The target is a DUF1877 family protein from Micromonosporaceae, or possibly one domain of it: MGVLYDYFRTGDEEAVAKLMAATDGGPVVREGGSPLVDALDAKGIDPSVVLGKVVSFALDVPWTAGLVGERLVWPDGPGPDPEYEGPWVAALSDRARDALAGVTDDQLPGLADRWSRIEELSHYSDMQPGAMLSVLHEFVGLARRARANAESLYCWICL

The starting design is a 73-residue minibinder: MTEEERREEIREYVEKIAREFIEEILEEYGLDESDAEELLELKERALDIVDFSDPNGAFKRVRMLLLQYARSR

Computed backbone of the complex, before any changes:
């Protein structure tokens, strides 16, 4: 089973905590019913590595592990436990949000093509390469809406 | 490529990424040598239990463990 990733936009960490309480720890994207938050199911798209690489392409900078600013915001709790498999929520930096929000429609096909060829997707993933354009388009839309509302991007993660 | 060769290639990749995570965390959180030793130990503990046939899951388990440590500091 691959890693689950639900990306969403909301106002702050208090709103994250309320969302986690309302969903009993997620997932954030649920089958059926009204959505609680503007969210994207992006299974297999890790924020620091996979999303970070397309962010690096959009910014025209080298990828680094810290580029998207992944920072643990939920749950509050005990120190590290190697056996805990989630869920977690991480925040992404405003730089990552703005990089994605700034991608133009003309840039999408080229960025998606480069993204589909990264080592993590071309060699180690079962994801269909053709799907990357649609996924990137959804990320750009989510980031634009977050920026328009002065919100951050977050990622719910479960192993 | 054999399945064994593929798993070893993935292991090398995951270890490479994990070291980059540690370097970034030390710099971003302003951590010292004592913390570096703890991060390396946590990485090894995580790598002992990960499934290298799933590289996404492998490096994510390491990443989240290291972030939990960093936040607790």
């Amino acid at each position: 089973m691959g890693v689950l990733y639900d990306y969403f936009r909301t106002g702050d960490e208090e709103a994250v905590a309320k969302l986690m309480a309302a969903t009993d720890g997620g997932p954030v994207v649920r089958e059926g019913g009204s959505p609680l938050v503007d969210a994207l199911d992006a299974k297999g798209i890790d924020p620091s590595v996979v999303l970070g690489k397309v962010v690096s392409f959009a910014l025209d900078v080298p990828w680094t592990a810290g580029l998207v600013g992944e920072r643990l915001v939920w749950p509050d709790g005990p120190g590290p436990d190697p056996e805990y498999e989630g869920p977690w929520v991480a925040a992404l930096s405003d730089r990552a949000r703005d990089a994605l929000a700034g991608v133009t429609d003309d840039q999408l096909p080229g960025l998606a093509d480069r993204w589909s060829r990264i080592e993590e997707l071309s060699h180690y993933s079962d994801m269909q390469p053709g799907a990357m354009l649609s996924v990137l388009h959804e990320f750009v839309g989510l980031a634009r809406r977050a920026r328009a509302n002065a919100e951050s991007l977050y990622c719910w993660i479960c192993l | 490529m054999t399945e064994e060769e593929r798993r070893e290639e993935i292991r090398e990749y995951v270890e490479k990424i994990a070291r980059e995570f540690i370097e970034e965390i030390l710099e971003e959180y302003g951590l010292d040598e004592s913390d570096a030793e703890e991060l390396l130990e946590l990485k090894e503990r995580a790598l002992d239990i990960v499934d290298f046939s799933d590289p996404n899951g492998a490096f994510k388990r390491v990443r989240m463990l290291l972030l939990q440590y960093a936040r607790s500091r």

The target's site includes a proline-rich loop from P75 to E85, hydrophobic side chains such as V49, L72 and W88, and the acidic D46 and E70. The binder's third helix makes most of the contacts. Its second helix meets the loop, and its first reaches from target A65 to Y124. Every structure here is modeled, and every verdict on binding is a prediction drawn from a computed interface score, not a measurement. Each round edits the best design so far, called the template.

## Round 1: positions 61 and 65

What happens when R61→K and L65→V are made together? Predicted affinity holds steady, so neither is kept. Lysine preserves arginine's salt bridge to target E85 and its hydrogen bond to the P82 backbone. Valine, like leucine, rests on target P80, D81 and P82.

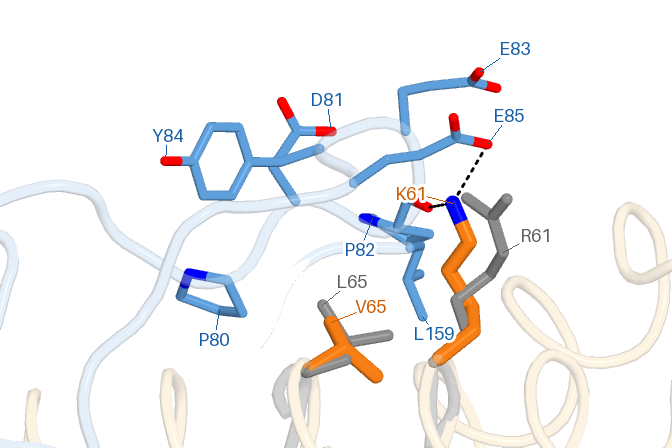
R61→K and L65→V beside target P80 to E85 and L159, with old side chains gray, new ones orange and target residues blue. Throughout, dashed lines are the polar contacts of just the one model drawn; only those that persist from model to model count as bonds in the text.

## Round 2: position 21

How does F21→V fare? It is predicted to bind far worse and is dropped. Phenylalanine lies against target V49 and A65, whereas valine only grazes A65. The shorter side chain probably leaves this hydrophobic patch uncovered.

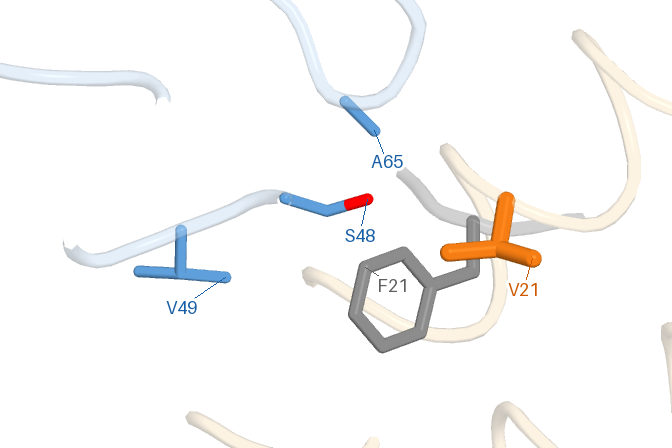
F21→V near target S48, V49 and A65.

## Round 3: positions 19 and 68

What do R19→E and Q68→R do? The score is about level, and the template stands. Position 19 has no lasting target contact in either form. Arginine 68 adds hydrogen bonds to the target backbone at P75, D76 and P78, though binder I10 and Y13 lose target Y124. New hydrogen bonds need not bring a net gain.

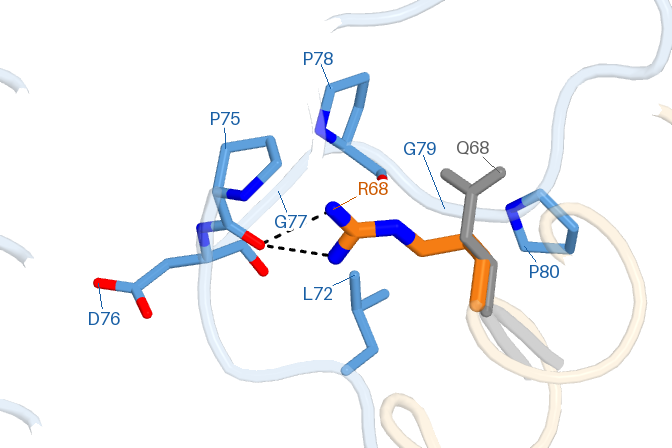
Q68→R with target L72 and P75 to P80.

## Round 4: positions 61 and 69

What follows from R61→M with Y69→T? Predicted affinity falls sharply, and both are discarded. Methionine still touches target E85 and L159 but cannot make the salt bridge or the hydrogen bond to P82. Threonine keeps tyrosine's contact with target P80. The lost polar bonds are a plausible cause, although neither edit is isolated.

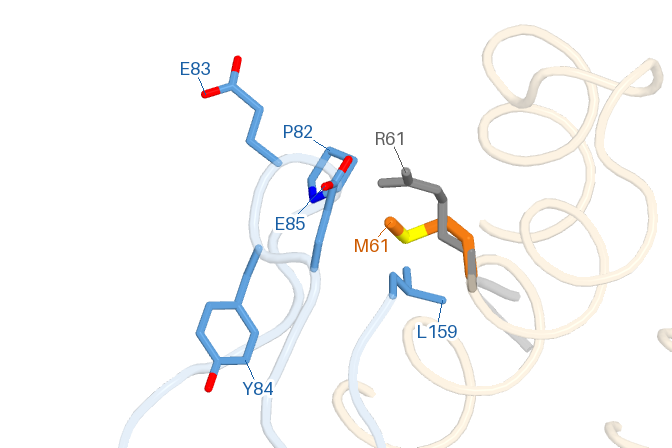
R61→M beside target P82, E85 and L159.

## Round 5: position 65

And L65→V alone? It is expected to enhance affinity, and it enters the template. Both side chains meet target P80, D81 and P82, so the contacts do not explain the gain. The comparison with round 1 suggests that lysine at 61 cancels the benefit there.

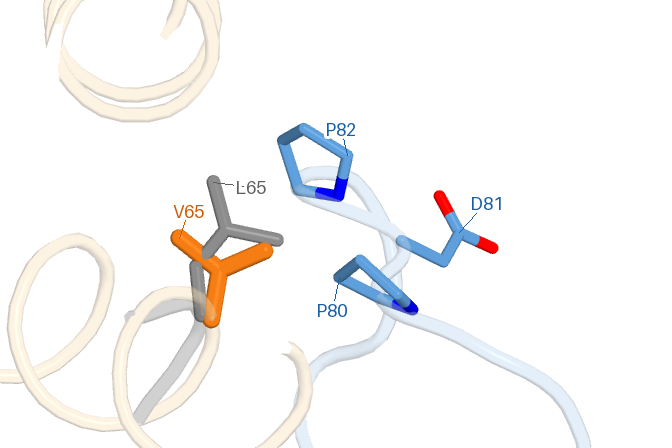
L65→V against target P80, D81 and P82.

## Round 6: position 57

What does G57→S change? Predicted binding is much the same, so glycine stays. Both residues merely brush target V3 and L159, and serine's small side chain finds no new partner.

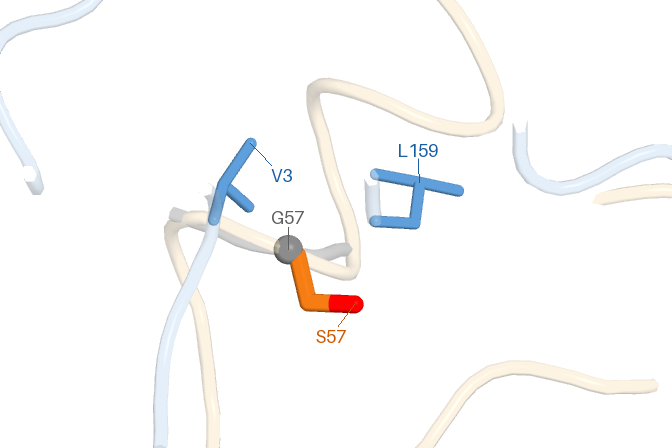
G57→S near target V3 and L159.

## Round 7: positions 9 and 67

How do E9→Y and L67→F compare with the template? The pair is inferior by the score and is set aside. Tyrosine gives position 9 new contacts with target E119 and H123, while phenylalanine lies on target E70 as leucine does. Elsewhere, binder E20 loses target W63, and binder N56 loses a hydrogen bond to target G44. Such losses may outweigh the gains.

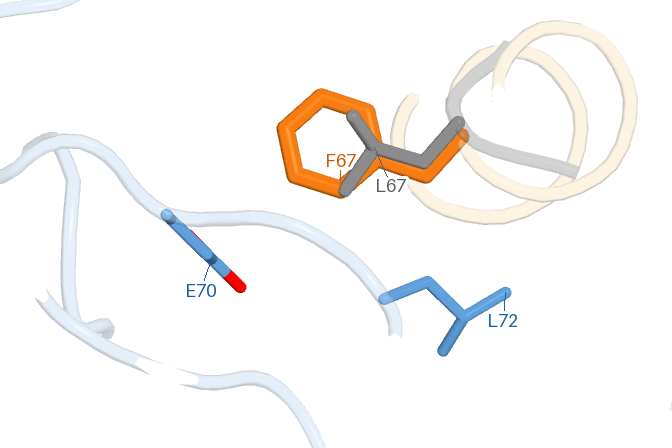
L67→F beside target E70 and L72.

## Round 8: positions 9 and 65

What about E9→N with V65→F? Together they are expected to reduce affinity, so neither carries forward. Position 9 stays clear of the target. Phenylalanine meets the same loop residues as valine, but binder R45 and I49 lose target P82 and E83, respectively. Perhaps the bulky ring pushes the loop away from the second helix.

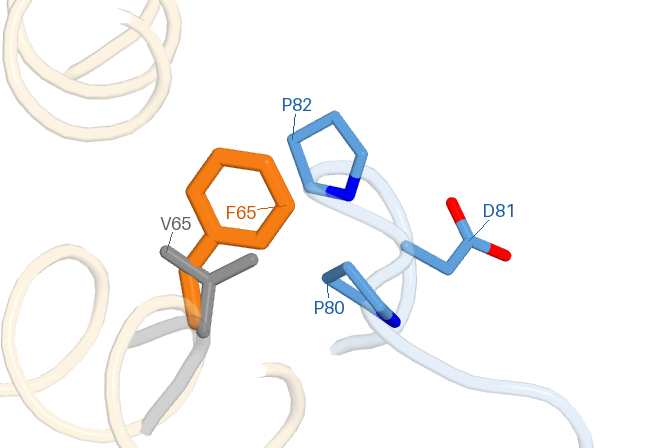
V65→F against target P80, D81 and P82.

## Round 9: position 65

Where does V65→A leave the design? Predicted affinity is about unchanged, and valine remains. Alanine keeps only target P82 of valine's three partners, which suggests that broad contact with the loop is unnecessary at this position.

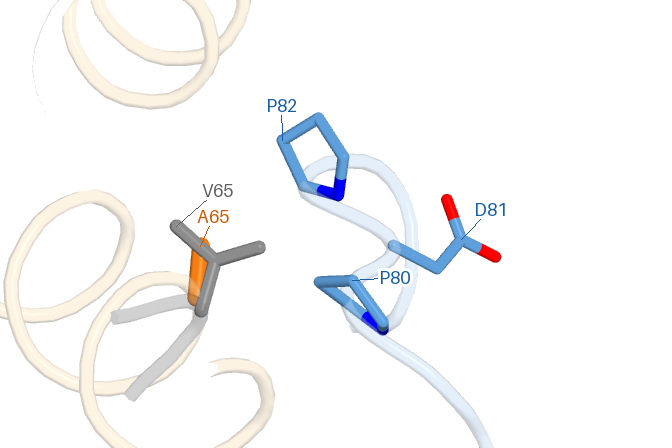
V65→A with target P80, D81 and P82.

## Round 10: position 71

What comes of R71→I in the binder? It is predicted to destabilize the complex greatly and is rejected. Arginine leans on target L72 and hydrogen-bonds to the P75 backbone. Isoleucine instead touches target E70 and R71, and its backbone bonds to that of L72. The binder shifts, and its Y13 loses target E119 and E120. Arginine's long polar reach may help hold the binder in place.

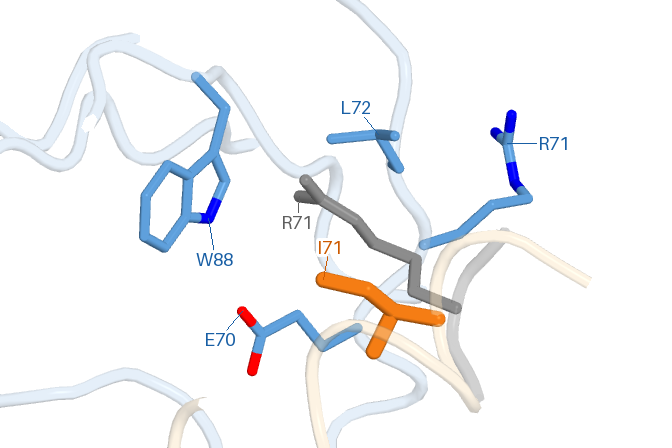
R71→I near target E70, R71, L72 and W88, with the old binder laid onto the new pose.

## Round 11: position 21

How does F21→L turn out? Predicted affinity falls steeply, so phenylalanine is retained. Leucine holds neither target V49 nor A65 and finds no steady substitute. Being hydrophobic is apparently not enough without the ring's reach and shape.

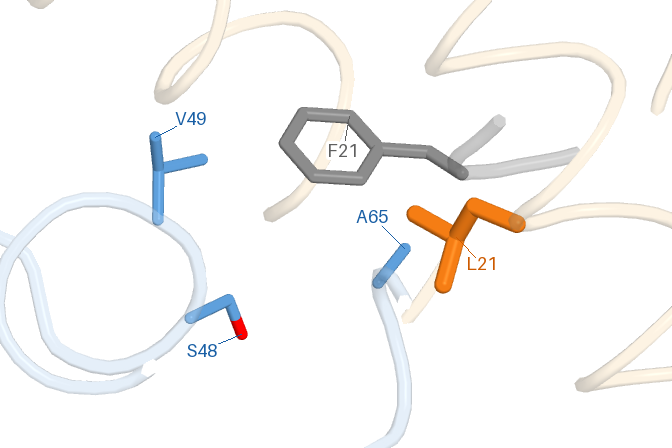
F21→L near target S48, V49 and A65.

## Round 12: positions 68 and 69

What is the effect of Q68→P with Y69→R? The variant is far inferior by the score and goes no further. In the current template, glutamine touches target L72 and P80 and hydrogen-bonds to W88. Proline trades these for a backbone hydrogen bond to target L72, while arginine 69 keeps target P80 and adds L72. Lacking an amide hydrogen, proline may distort the third helix, but its share of the loss is unknown.

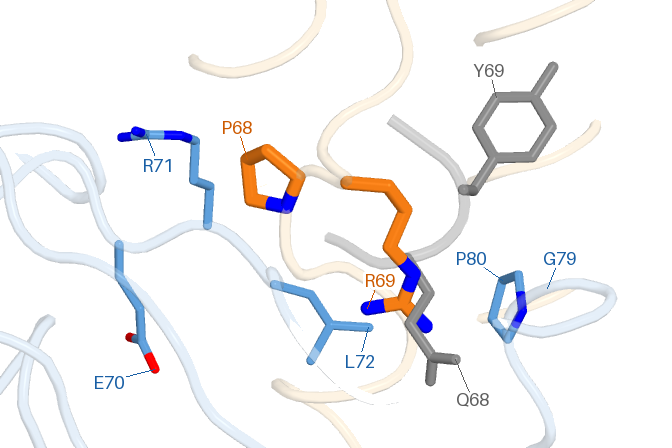
Q68→P and Y69→R near target L72 and P80, with the old binder laid onto the new pose.

## Round 13: positions 61 and 71

What if R61→Y accompanies R71→N? The design is predicted to bind much worse, and the template stays. Tyrosine keeps the hydrogen bond to target P82 but forfeits the E85 salt bridge. Asparagine still touches target L72 but loses the bond to P75. Either loss could matter, as rounds 4 and 10 suggest.

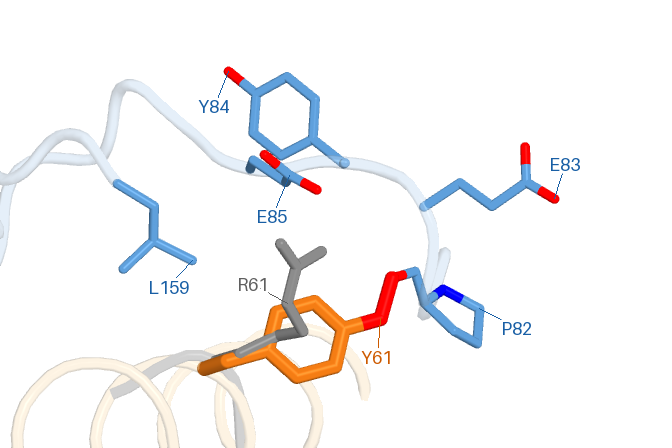
R61→Y beside target P82, E85 and L159.

## Round 14: positions 57 and 68

How do G57→Y and Q68→A play out? The score hardly moves, and neither is adopted. Tyrosine settles against target V3 and L159, which glycine only skims, and hydrogen-bonds to E85. Alanine gives up target L72 and W88, keeping P80. A gain may be balancing a loss, or both edits may matter little.

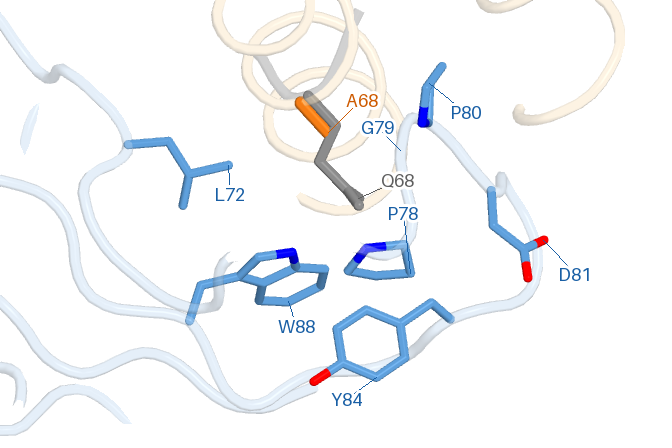
Q68→A among target L72, P80 and W88.

## Round 15: positions 21 and 45

What results from F21→W and R45→E? They are expected to reduce affinity greatly and are dropped. Tryptophan touches target A65 but misses V49. Glutamate nearly loses arginine's contact with target P82 and brings negative charge toward an acidic loop. Poor ring fit, repulsion or both could be responsible.

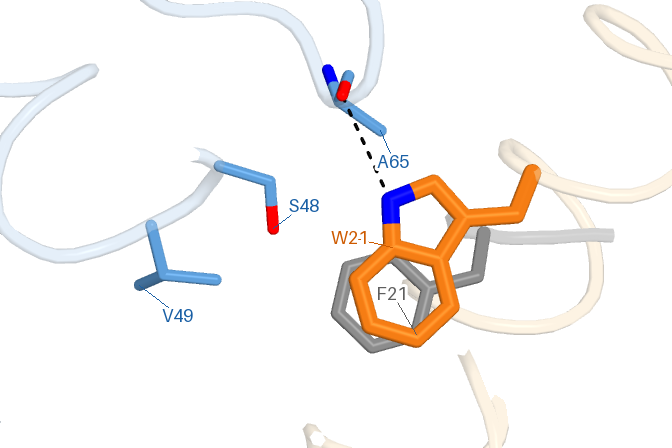
F21→W near target S48, V49 and A65.

## Round 16: positions 45 and 68

And R45→H with Q68→R? This pair is predicted to destabilize the complex substantially, so the template holds. Histidine still meets target P82. Arginine 68 keeps target L72 and P80 but loses the W88 hydrogen bond, and it makes none of the backbone bonds seen in round 3. What a side chain reaches seems to depend on its neighbors.

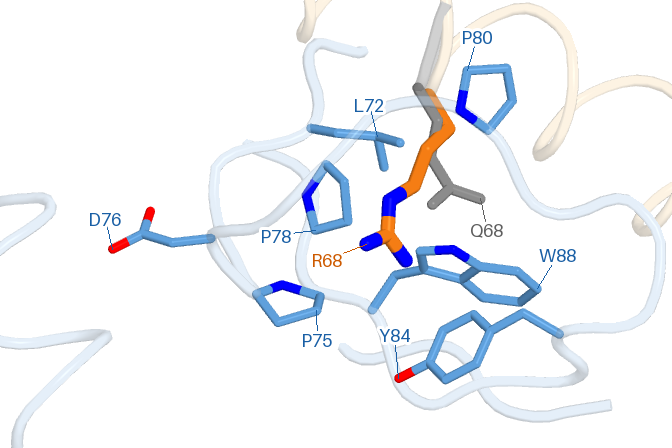
Q68→R among target L72, P75, P80 and W88.

## Round 17: positions 59 and 68

What do F59→R and Q68→M bring? Predicted affinity rises, and both join the template. Arginine retains contact with target V49 and turns phenylalanine's simple contact with target D46 into a salt bridge, while binder K60 loses its own bridge to that aspartate. Methionine gives up glutamine's hydrogen bond but nestles among target L72, P78, G79, P80, Y84 and W88. Charge pairing and wider hydrophobic contact could each help, and the credit cannot be divided.

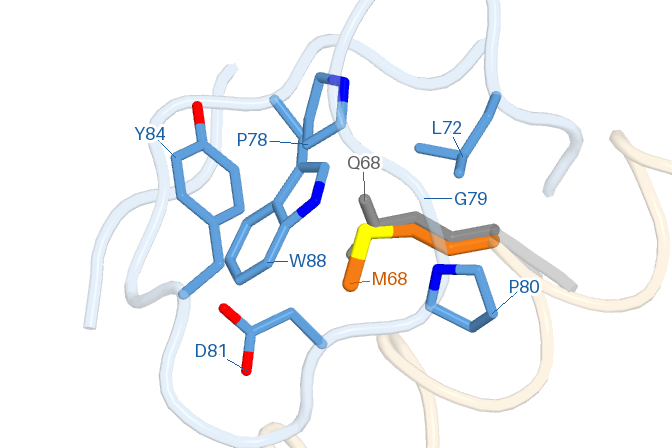
Q68→M among target L72, P78, P80, Y84 and W88.

## Round 18: position 24

How does E24→Y do? By the score it is far inferior, and glutamate stays. Tyrosine keeps target G66, leaves A65 and hydrogen-bonds to the G69 backbone. Along the same helix, binder I10 and Y13 lose target Y124, and Y13 also loses target E119. The larger side chain may displace the first helix.

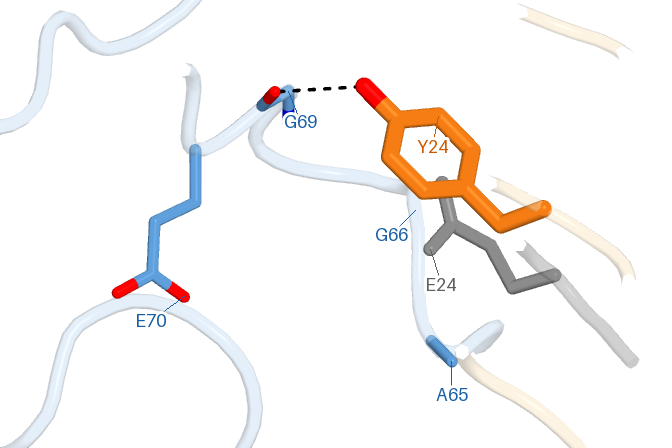
E24→Y beside target A65, G66, G69 and E70.

## What this target wants

The best design comes from round 17. It carries F59→R, L65→V and Q68→M and is predicted to bind better than the start, with a confidently modeled interface.

Its sequence is: MTEEERREEIREYVEKIAREFIEEILEEYGLDESDAEELLELKERALDIVDFSDPNGARKRVRMVLLMYARSR

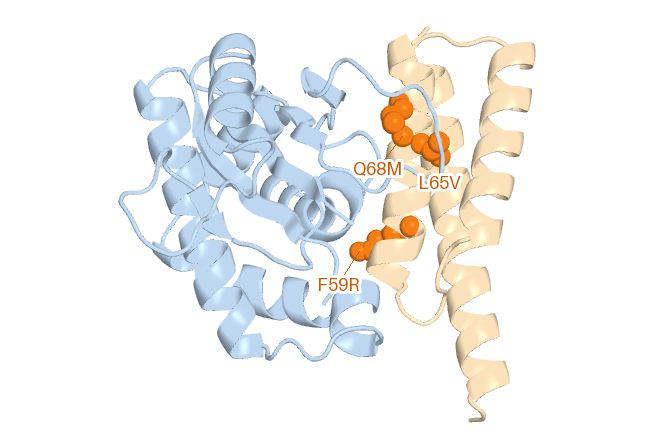
The final complex, with the target pale blue, the binder pale orange and the side chains changed from the start as orange spheres.

The predictions favor a third helix that offers positive charges to the target's acids: binder R59 to target D46, binder K60 and R63 to target E70, and binder R61 to target E85. Arginine is also favored at binder position 71, where it bonds to the backbone of the proline-rich loop.

Among these charges, the favored design places hydrophobic side chains of suitable size. Binder M64 and M68 cover target L72 and W88, although M68 is tested only alongside R59, and positions 60, 63 and 64 are never varied. Position 65 does best with a small residue, valine or alanine. On the first helix, phenylalanine at 21 is the only residue tried that spans target V49 and A65.

The predictions argue against smaller aliphatic residues at 21, tyrosine at 24 and isoleucine at 71. Paired edits also cast doubt, less directly, on tryptophan at 21, an uncharged residue at 61, a bulky ring at 65 or 67, proline at 68 and replacing binder R45. Any new contact should be weighed against what is lost elsewhere along the interface.